Student: What surface does the binder cover on this target, ribosomal protein L23a from Boreoeutheria?
Target: MKKIEDNTLVFIVDVKANKHQIKQAVKKKKLYDIDVAKVNTLIRPNGEKKAYVRLAPDYDAFDVANKIGII
Starting minibinder: SEAALIDALMDAMEAGDVRTEAGRERIERPFNRLVAGVSSADEYKSRLRNLYREYRRRAPSYSPAQRERARRNMKFVLAIIIFQIALLESQ

Predicted structure:
């Protein structure tokens, strides 16, 4: 049975965004401590672009959210 | 209402599991409704704070298995929201 890697995010992005721009944008936000291992994108038949973003294995979104004061 | 959408997402995160495609789809549906039309970082932050408040309210009643599942699913949702905030603020 195939498993989806639990450190991979899937979400909709602007169709003009390419994987280099996505990776660079989040690296510029040093406070958010987002460590991206890999970015792939795919345009769906409906014209939406989906991003598949693999985070570093040690990324913990709870810790990051707490650090930046969102939660 | 936002509260109803948050309840739906919490129910899905308690029942589903992002490690499977079916579990991810179960969670993504109410998640997409909660964030539908959100185009500013501040609004994403507001939705996240409200979601987290409900997560904190429910968490003391979780069994160990429920706690592990809900935490894993919440990490997934949190990471997406943080990523979207970072993208919006980089524009």
């Amino acid at each position: 049975m195939k498993k989806i890697e639990d450190n991979t995010l899937v979400f909709i992005v602007d169709v003009k965004a390419n994987k280099h721009q996505i990776k660079q944008a989040v690296k510029k936000k040093k406070l958010y401590d987002i460590d991206v291992a890999k970015v792939n994108t795919l345009i769906r038949p409906n014209g939406e672009k989906k991003a598949y973003v693999r985070l570093a294995p040690d990324y913990d979104a709870f810790d990051v959210a707490n650090k930046i004061g969102i939660i | 209402s936002e509260a109803a959408l948050i309840d739906a997402l919490m129910d899905a995160m308690e029942a589903g599991d992002v490690r499977t495609e079916a579990g991810r789809e179960r969670i993504e549906r109410p998640f997409n409704r909660l964030v539908a039309g959100v185009s500013s970082a501040d609004e994403y932050k507001s939705r996240l704070r409200n979601l987290y408040r409900e997560y904190r309210r429910r968490a003391p009643s979780y069994s160990p298995a429920q706690r592990e599942r809900a935490r894993r699913n919440m990490k997934f949702v949190l990471a997406i929201i943080i990523f979207q905030i970072a993208l919006l603020e980089s524009q």

Tutor: A largely hydrophobic patch, including strand residues L9, F11 and V53, helix residues I22, V26 and F62, and I70 in the tail. The binder meets it mainly with helices 3 and 4. All structures and binding effects here are computed, not measured.

Student: The first replacement is A79S, in binder helix 4, where alanine touches target L9. What happens?

Tutor: The design is predicted to bind better and becomes the running best. Serine keeps L9 and hydrogen-bonds to target Y59, probably adding a polar anchor with little bulk.

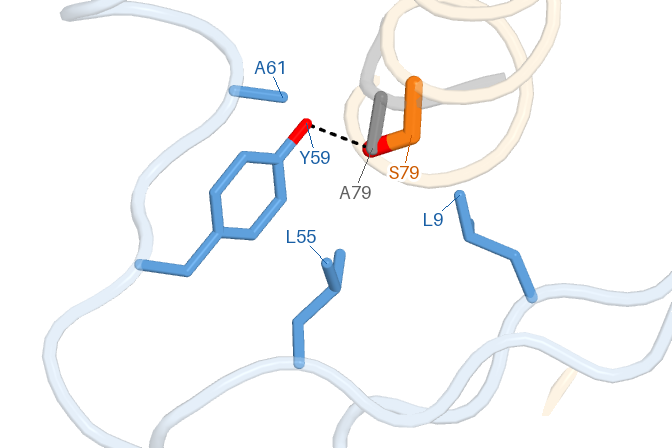
A79S near target L9 and Y59, with the old side chain gray, the new one orange and target residues blue. These views use one predicted model apiece and draw its polar contacts as dashes; the text follows the consensus of the predictions, so the two can differ.

Student: And F76Y? The phenylalanine also rests on target L9.

Tutor: Predicted binding hardly changes, so F76 stays. Tyrosine adds a hydrogen bond to the target's V10 backbone, perhaps merely replacing one with water.

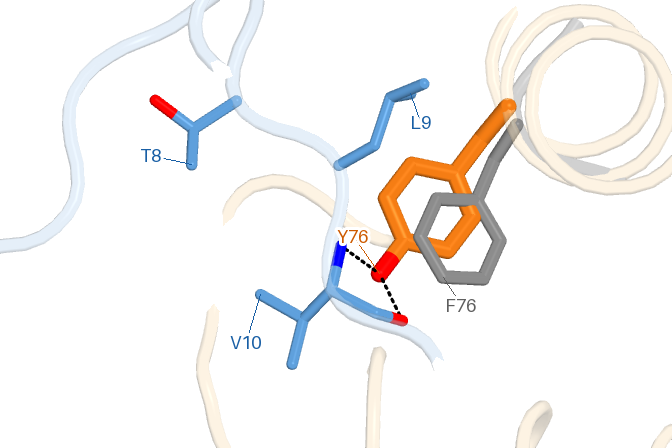
F76Y beside target L9 and V10.

Student: What about I82L, where isoleucine contacts target Y32, V64 and A65?

Tutor: The modelled interaction gets much weaker. Leucine trades Y32 for A61, suggesting that the branching of the side chain matters here.

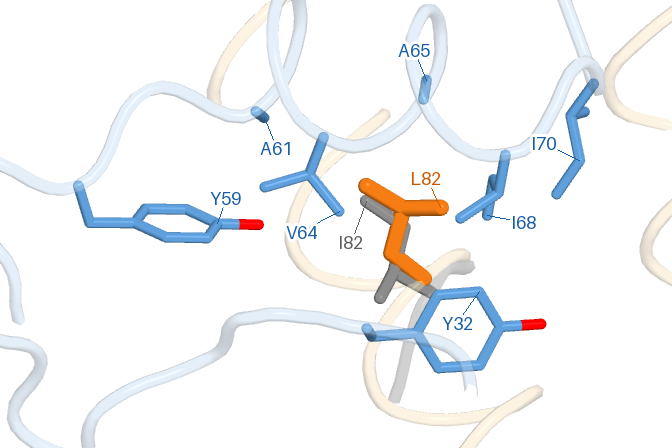
I82L among target Y32, A61, V64 and A65.

Student: Binder I80 lies against target F11. How does I80W fare?

Tutor: It is predicted to impair binding greatly. Tryptophan keeps F11 and hydrogen-bonds to the V10 backbone, but binder F83 loses L9, so the large ring may disturb neighboring packing.

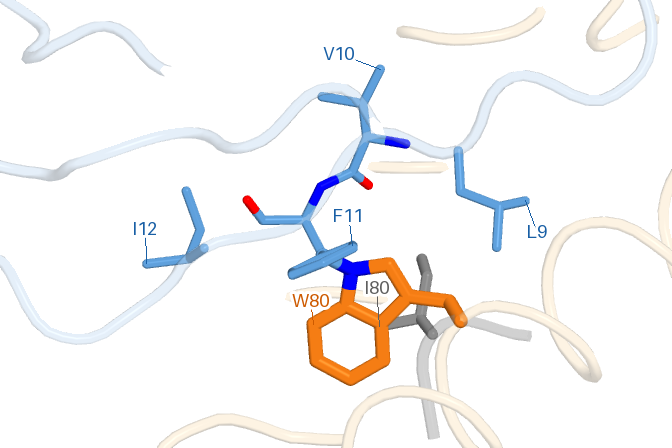
I80W beside target V10 and F11.

Student: This round pairs R71V with F83Y. R71 touches target F62, while F83 nestles among L9, F11, V26, I34, V36, V53 and L55.

Tutor: The pair is predicted to bind far worse. Valine scarcely reaches F62, and tyrosine retains only L9, F11 and V53. A hydroxyl may suit that oily pocket poorly, though either replacement could be responsible.

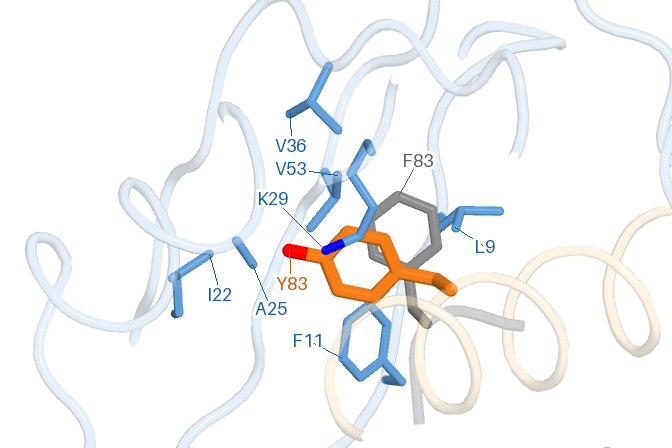
F83Y with target L9, F11, V36 and V53.

Student: What of E25D with K75S? E25, in helix 2, has no steady target contact, and K75 touches A61 and F62.

Tutor: Together they are predicted to improve binding, and both enter the running best. D25 makes no steady contact either, and S75 touches just F62, so the contacts leave the gain unexplained.

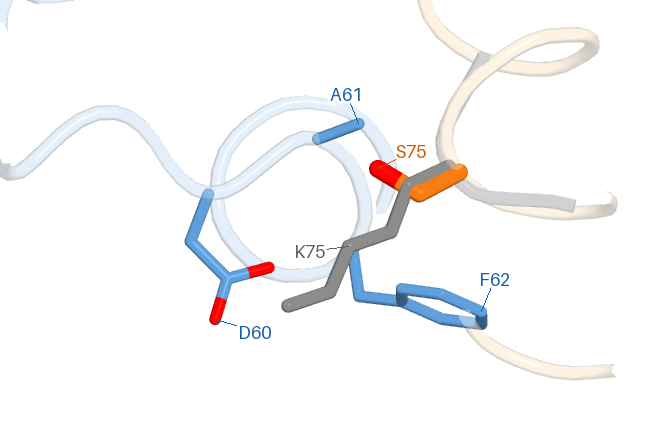
K75S near target D60, A61 and F62.

Student: Suppose S75K restores the lysine, alongside A15G. S75 touches target F62; A15, in helix 1, has no lasting contact.

Tutor: The modelled interaction gets far weaker. Lysine still meets F62, and glycine stays off the target. Glycine may destabilize its helix, or serine may suit position 75 better; this round cannot separate them.

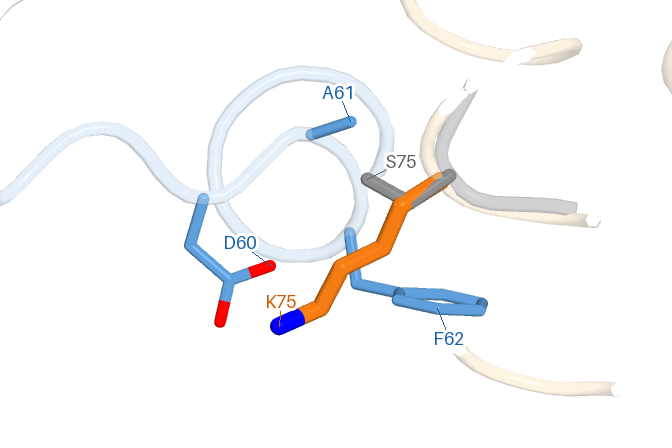
S75K near target D60, A61 and F62.

Student: Now K45L with R71H. K45, in helix 3, touches target I70; R71 touches F62 and forms a salt bridge with D60.

Tutor: The design is predicted to bind about as well, and neither is kept. The I70 and F62 contacts survive while the salt bridge goes, so it seems dispensable in this combination.

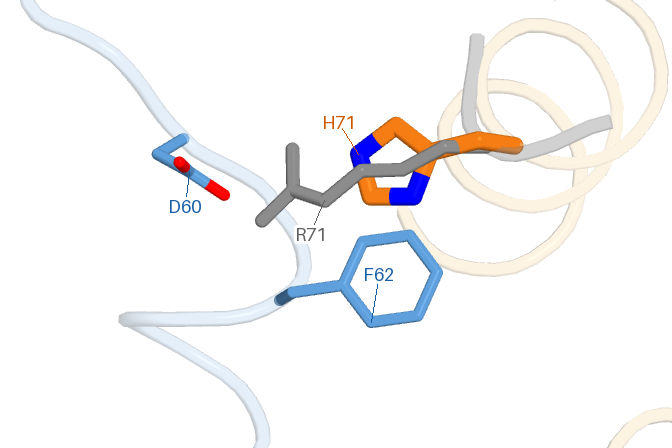
R71H beside target D60 and F62.

Student: How about I82W? Isoleucine currently sits against target Y32, A61, V64 and A65.

Tutor: It is predicted to bind much worse. Tryptophan keeps V64, reaches V26 and I34 and hydrogen-bonds to Y59, but leaves Y32, A61 and A65. As with leucine, the shape probably fits less well.

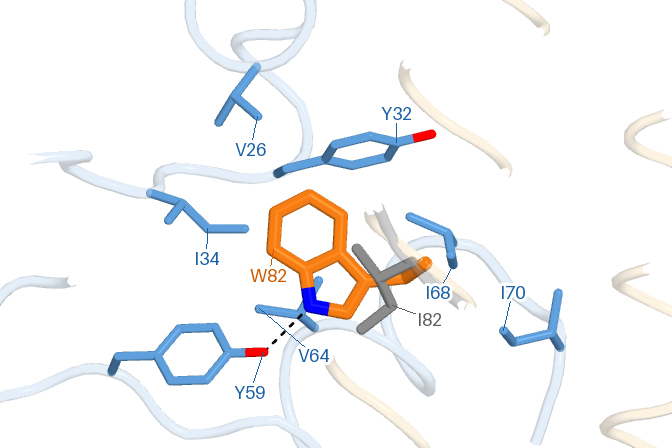
I82W among target V26, Y32, I34, Y59 and V64.

Student: Binder I81 has no steady target contact. What does I81A do?

Tutor: The modelled interaction gets stronger, making this the running best. Alanine only grazes target I70, but binder E28 exchanges a salt bridge with K50 for contact with F11 and I12, including a backbone hydrogen bond. Less bulk may let the helices settle differently.

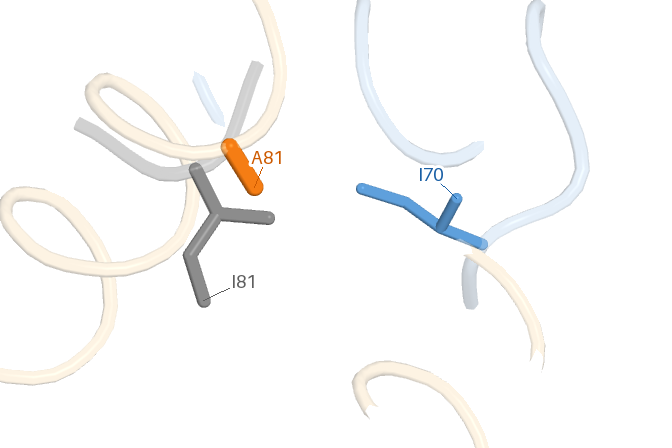
I81A near target I70.

Student: And S79M, where serine touches target L9 and hydrogen-bonds to Y59?

Tutor: That is predicted to impair binding severely. Methionine touches L9, L55, Y59 and A61, yet the hydrogen bond disappears and binder E28 leaves F11 and I12. Extra contact apparently cannot compensate.

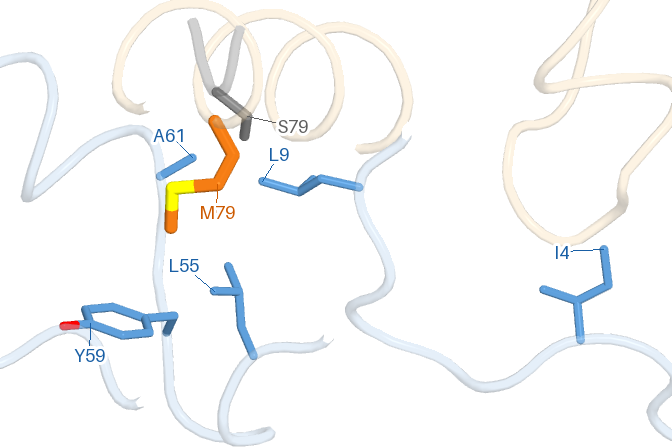
S79M among target L9, L55, Y59 and A61.

Student: What if S79V replaces that same serine?

Tutor: Predicted binding is again far worse. Valine contacts target L9, L55 and Y59 without hydrogen bonding, which suggests that this site prefers a small polar group.

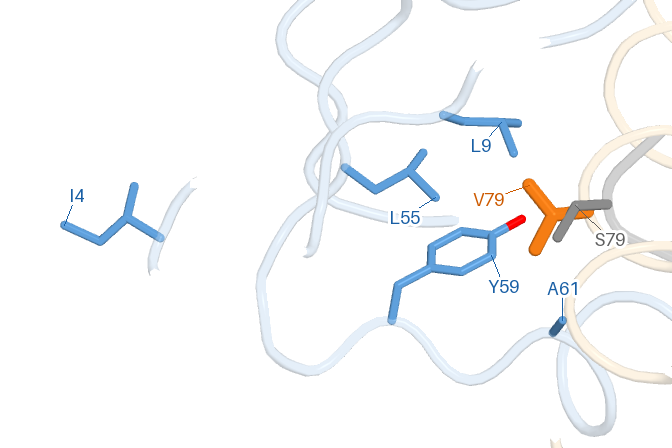
S79V among target L9, L55 and Y59.

Student: What comes of K45I, with the lysine lying on target I70?

Tutor: The modelled interaction is essentially unchanged, so K45 remains. Isoleucine touches I70 too; presumably lysine's carbon chain already does that job.

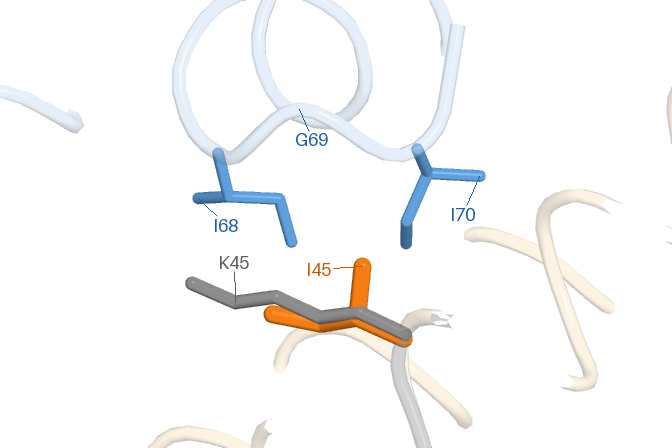
K45I beside target I70.

Student: L87, near the end of helix 4, contacts target I22 and A25. What about L87F?

Tutor: The design is predicted to bind far worse. The ring lies against A17 and Q21 instead, perhaps too bulky for leucine's niche.

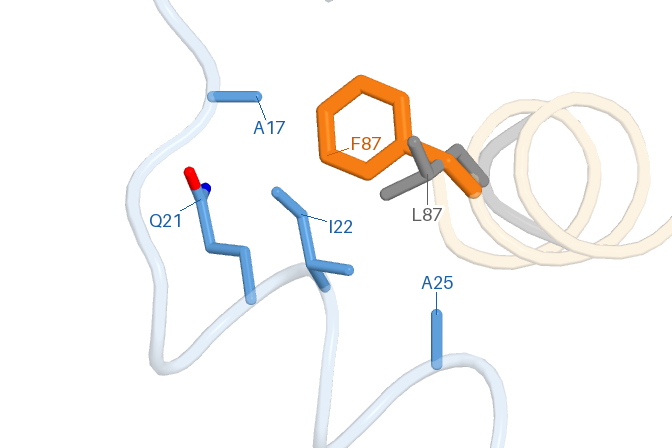
L87F with target A17, Q21, I22 and A25.

Student: Here I80V accompanies F83Y. I80 touches target F11, and F83 fills the pocket running from L9 to I22 and V53.

Tutor: The modelled interaction gets much weaker. Valine keeps F11, but tyrosine touches only F11, A25 and V26. Both designs with Y83 lose pocket contacts, which casts suspicion on the hydroxyl without isolating it.

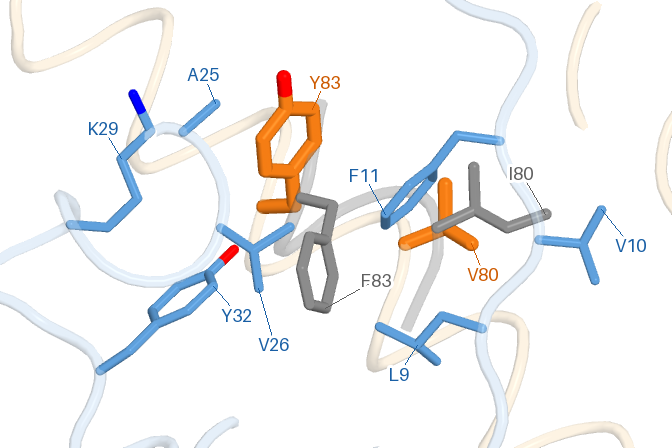
F83Y and I80V near target L9, F11, A25 and V26.

Student: And E21Y with L78V? E21 forms salt bridges with target R44 and K50, while L78 contacts F62, A65, I70 and I71.

Tutor: They are predicted to impair binding. Tyrosine moves to target K2 and I4, and valine touches only A61. Lost charge pairing, lost packing or both could account for it.

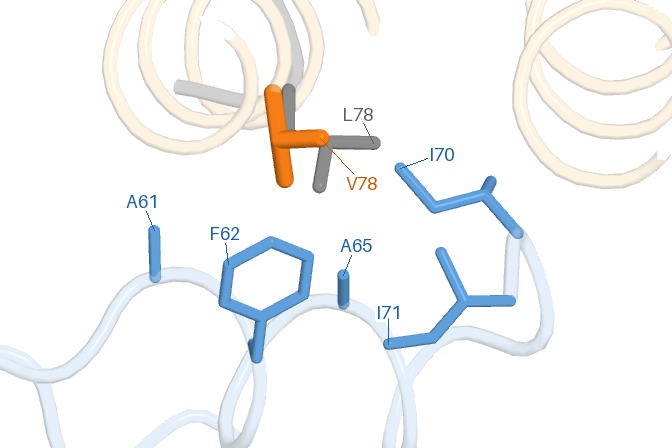
L78V near target A61, F62, A65, I70 and I71.

Student: What about D25N with S79A? In the running best, D25 has a salt bridge with target K50, and S79 touches L9 and hydrogen-bonds to Y59.

Tutor: This design is predicted to bind much worse. Asparagine has no steady contact, and alanine touches L9 and Y59 but cannot make that hydrogen bond. Either polar loss may contribute.

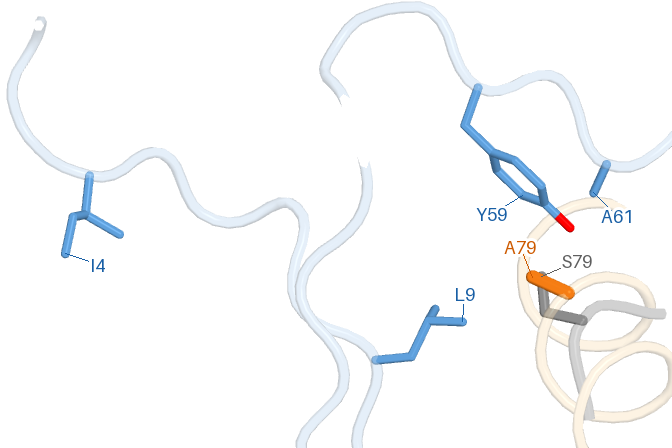
S79A near target L9 and Y59.

Student: How does L78A do alone, with leucine lying against target F62, A65, I70 and I71?

Tutor: The modelled interaction gets weaker. Alanine merely brushes A61 and I70, so leucine's reach likely helps bridge the target's helix and tail.

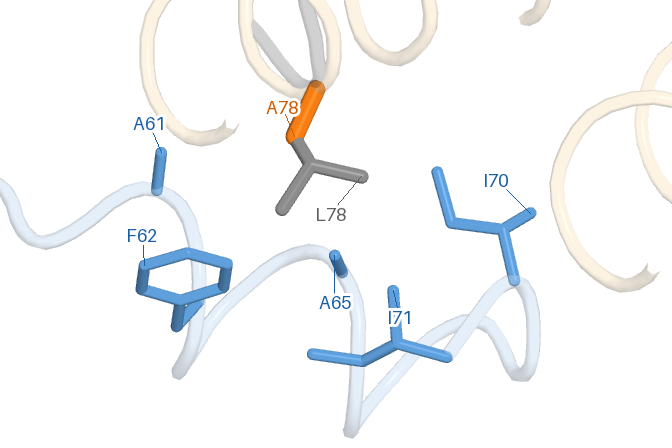
L78A near target A61, F62, A65, I70 and I71.

Student: Which design is best overall?

Tutor: The one carrying E25D, K75S, A79S and I81A. It is predicted to bind far better than the start, with a confidently modelled interface.
Final design: SEAALIDALMDAMEAGDVRTEAGRDRIERPFNRLVAGVSSADEYKSRLRNLYREYRRRAPSYSPAQRERARRNMSFVLSIAIFQIALLESQ

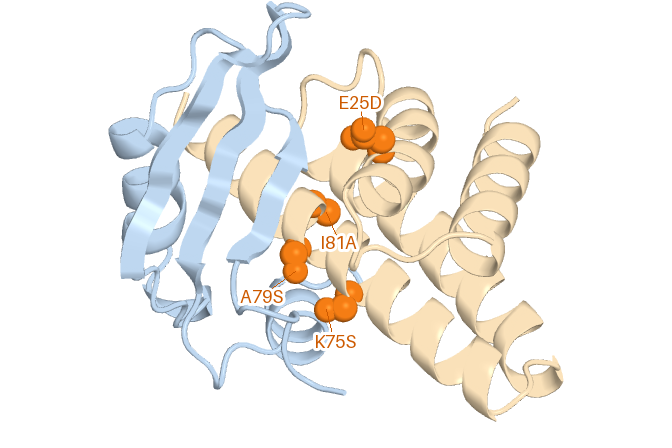
The final complex, with the target pale blue, the binder pale orange and side chains that differ from the start as orange spheres.

Student: So what does this target want from a binder?

Tutor: The predictions favor a closely fitted hydrophobic face on helix 4. Binder F83 fills the pocket around target L9, F11, V26 and V53. Isoleucine suits position 82, against Y32 and V64, and position 80, on F11. Leucine suits 78, between F62 and I70, and 87, against I22 and A25.

They also favor a small hydrogen-bonding serine at 79, facing target Y59, and alanine at 81. Acidic binder residues 21 and 25 pair with the target's basic R44 and K50 patch, though their separate value is unsettled, as is that of S75. Positions 45 and 76 tolerate the alternatives tried.

The predictions argue against larger aromatic rings at 80, 82 and 87, leucine at 82, hydrophobic side chains at 79, shortening 78 and, less certainly, tyrosine at 83.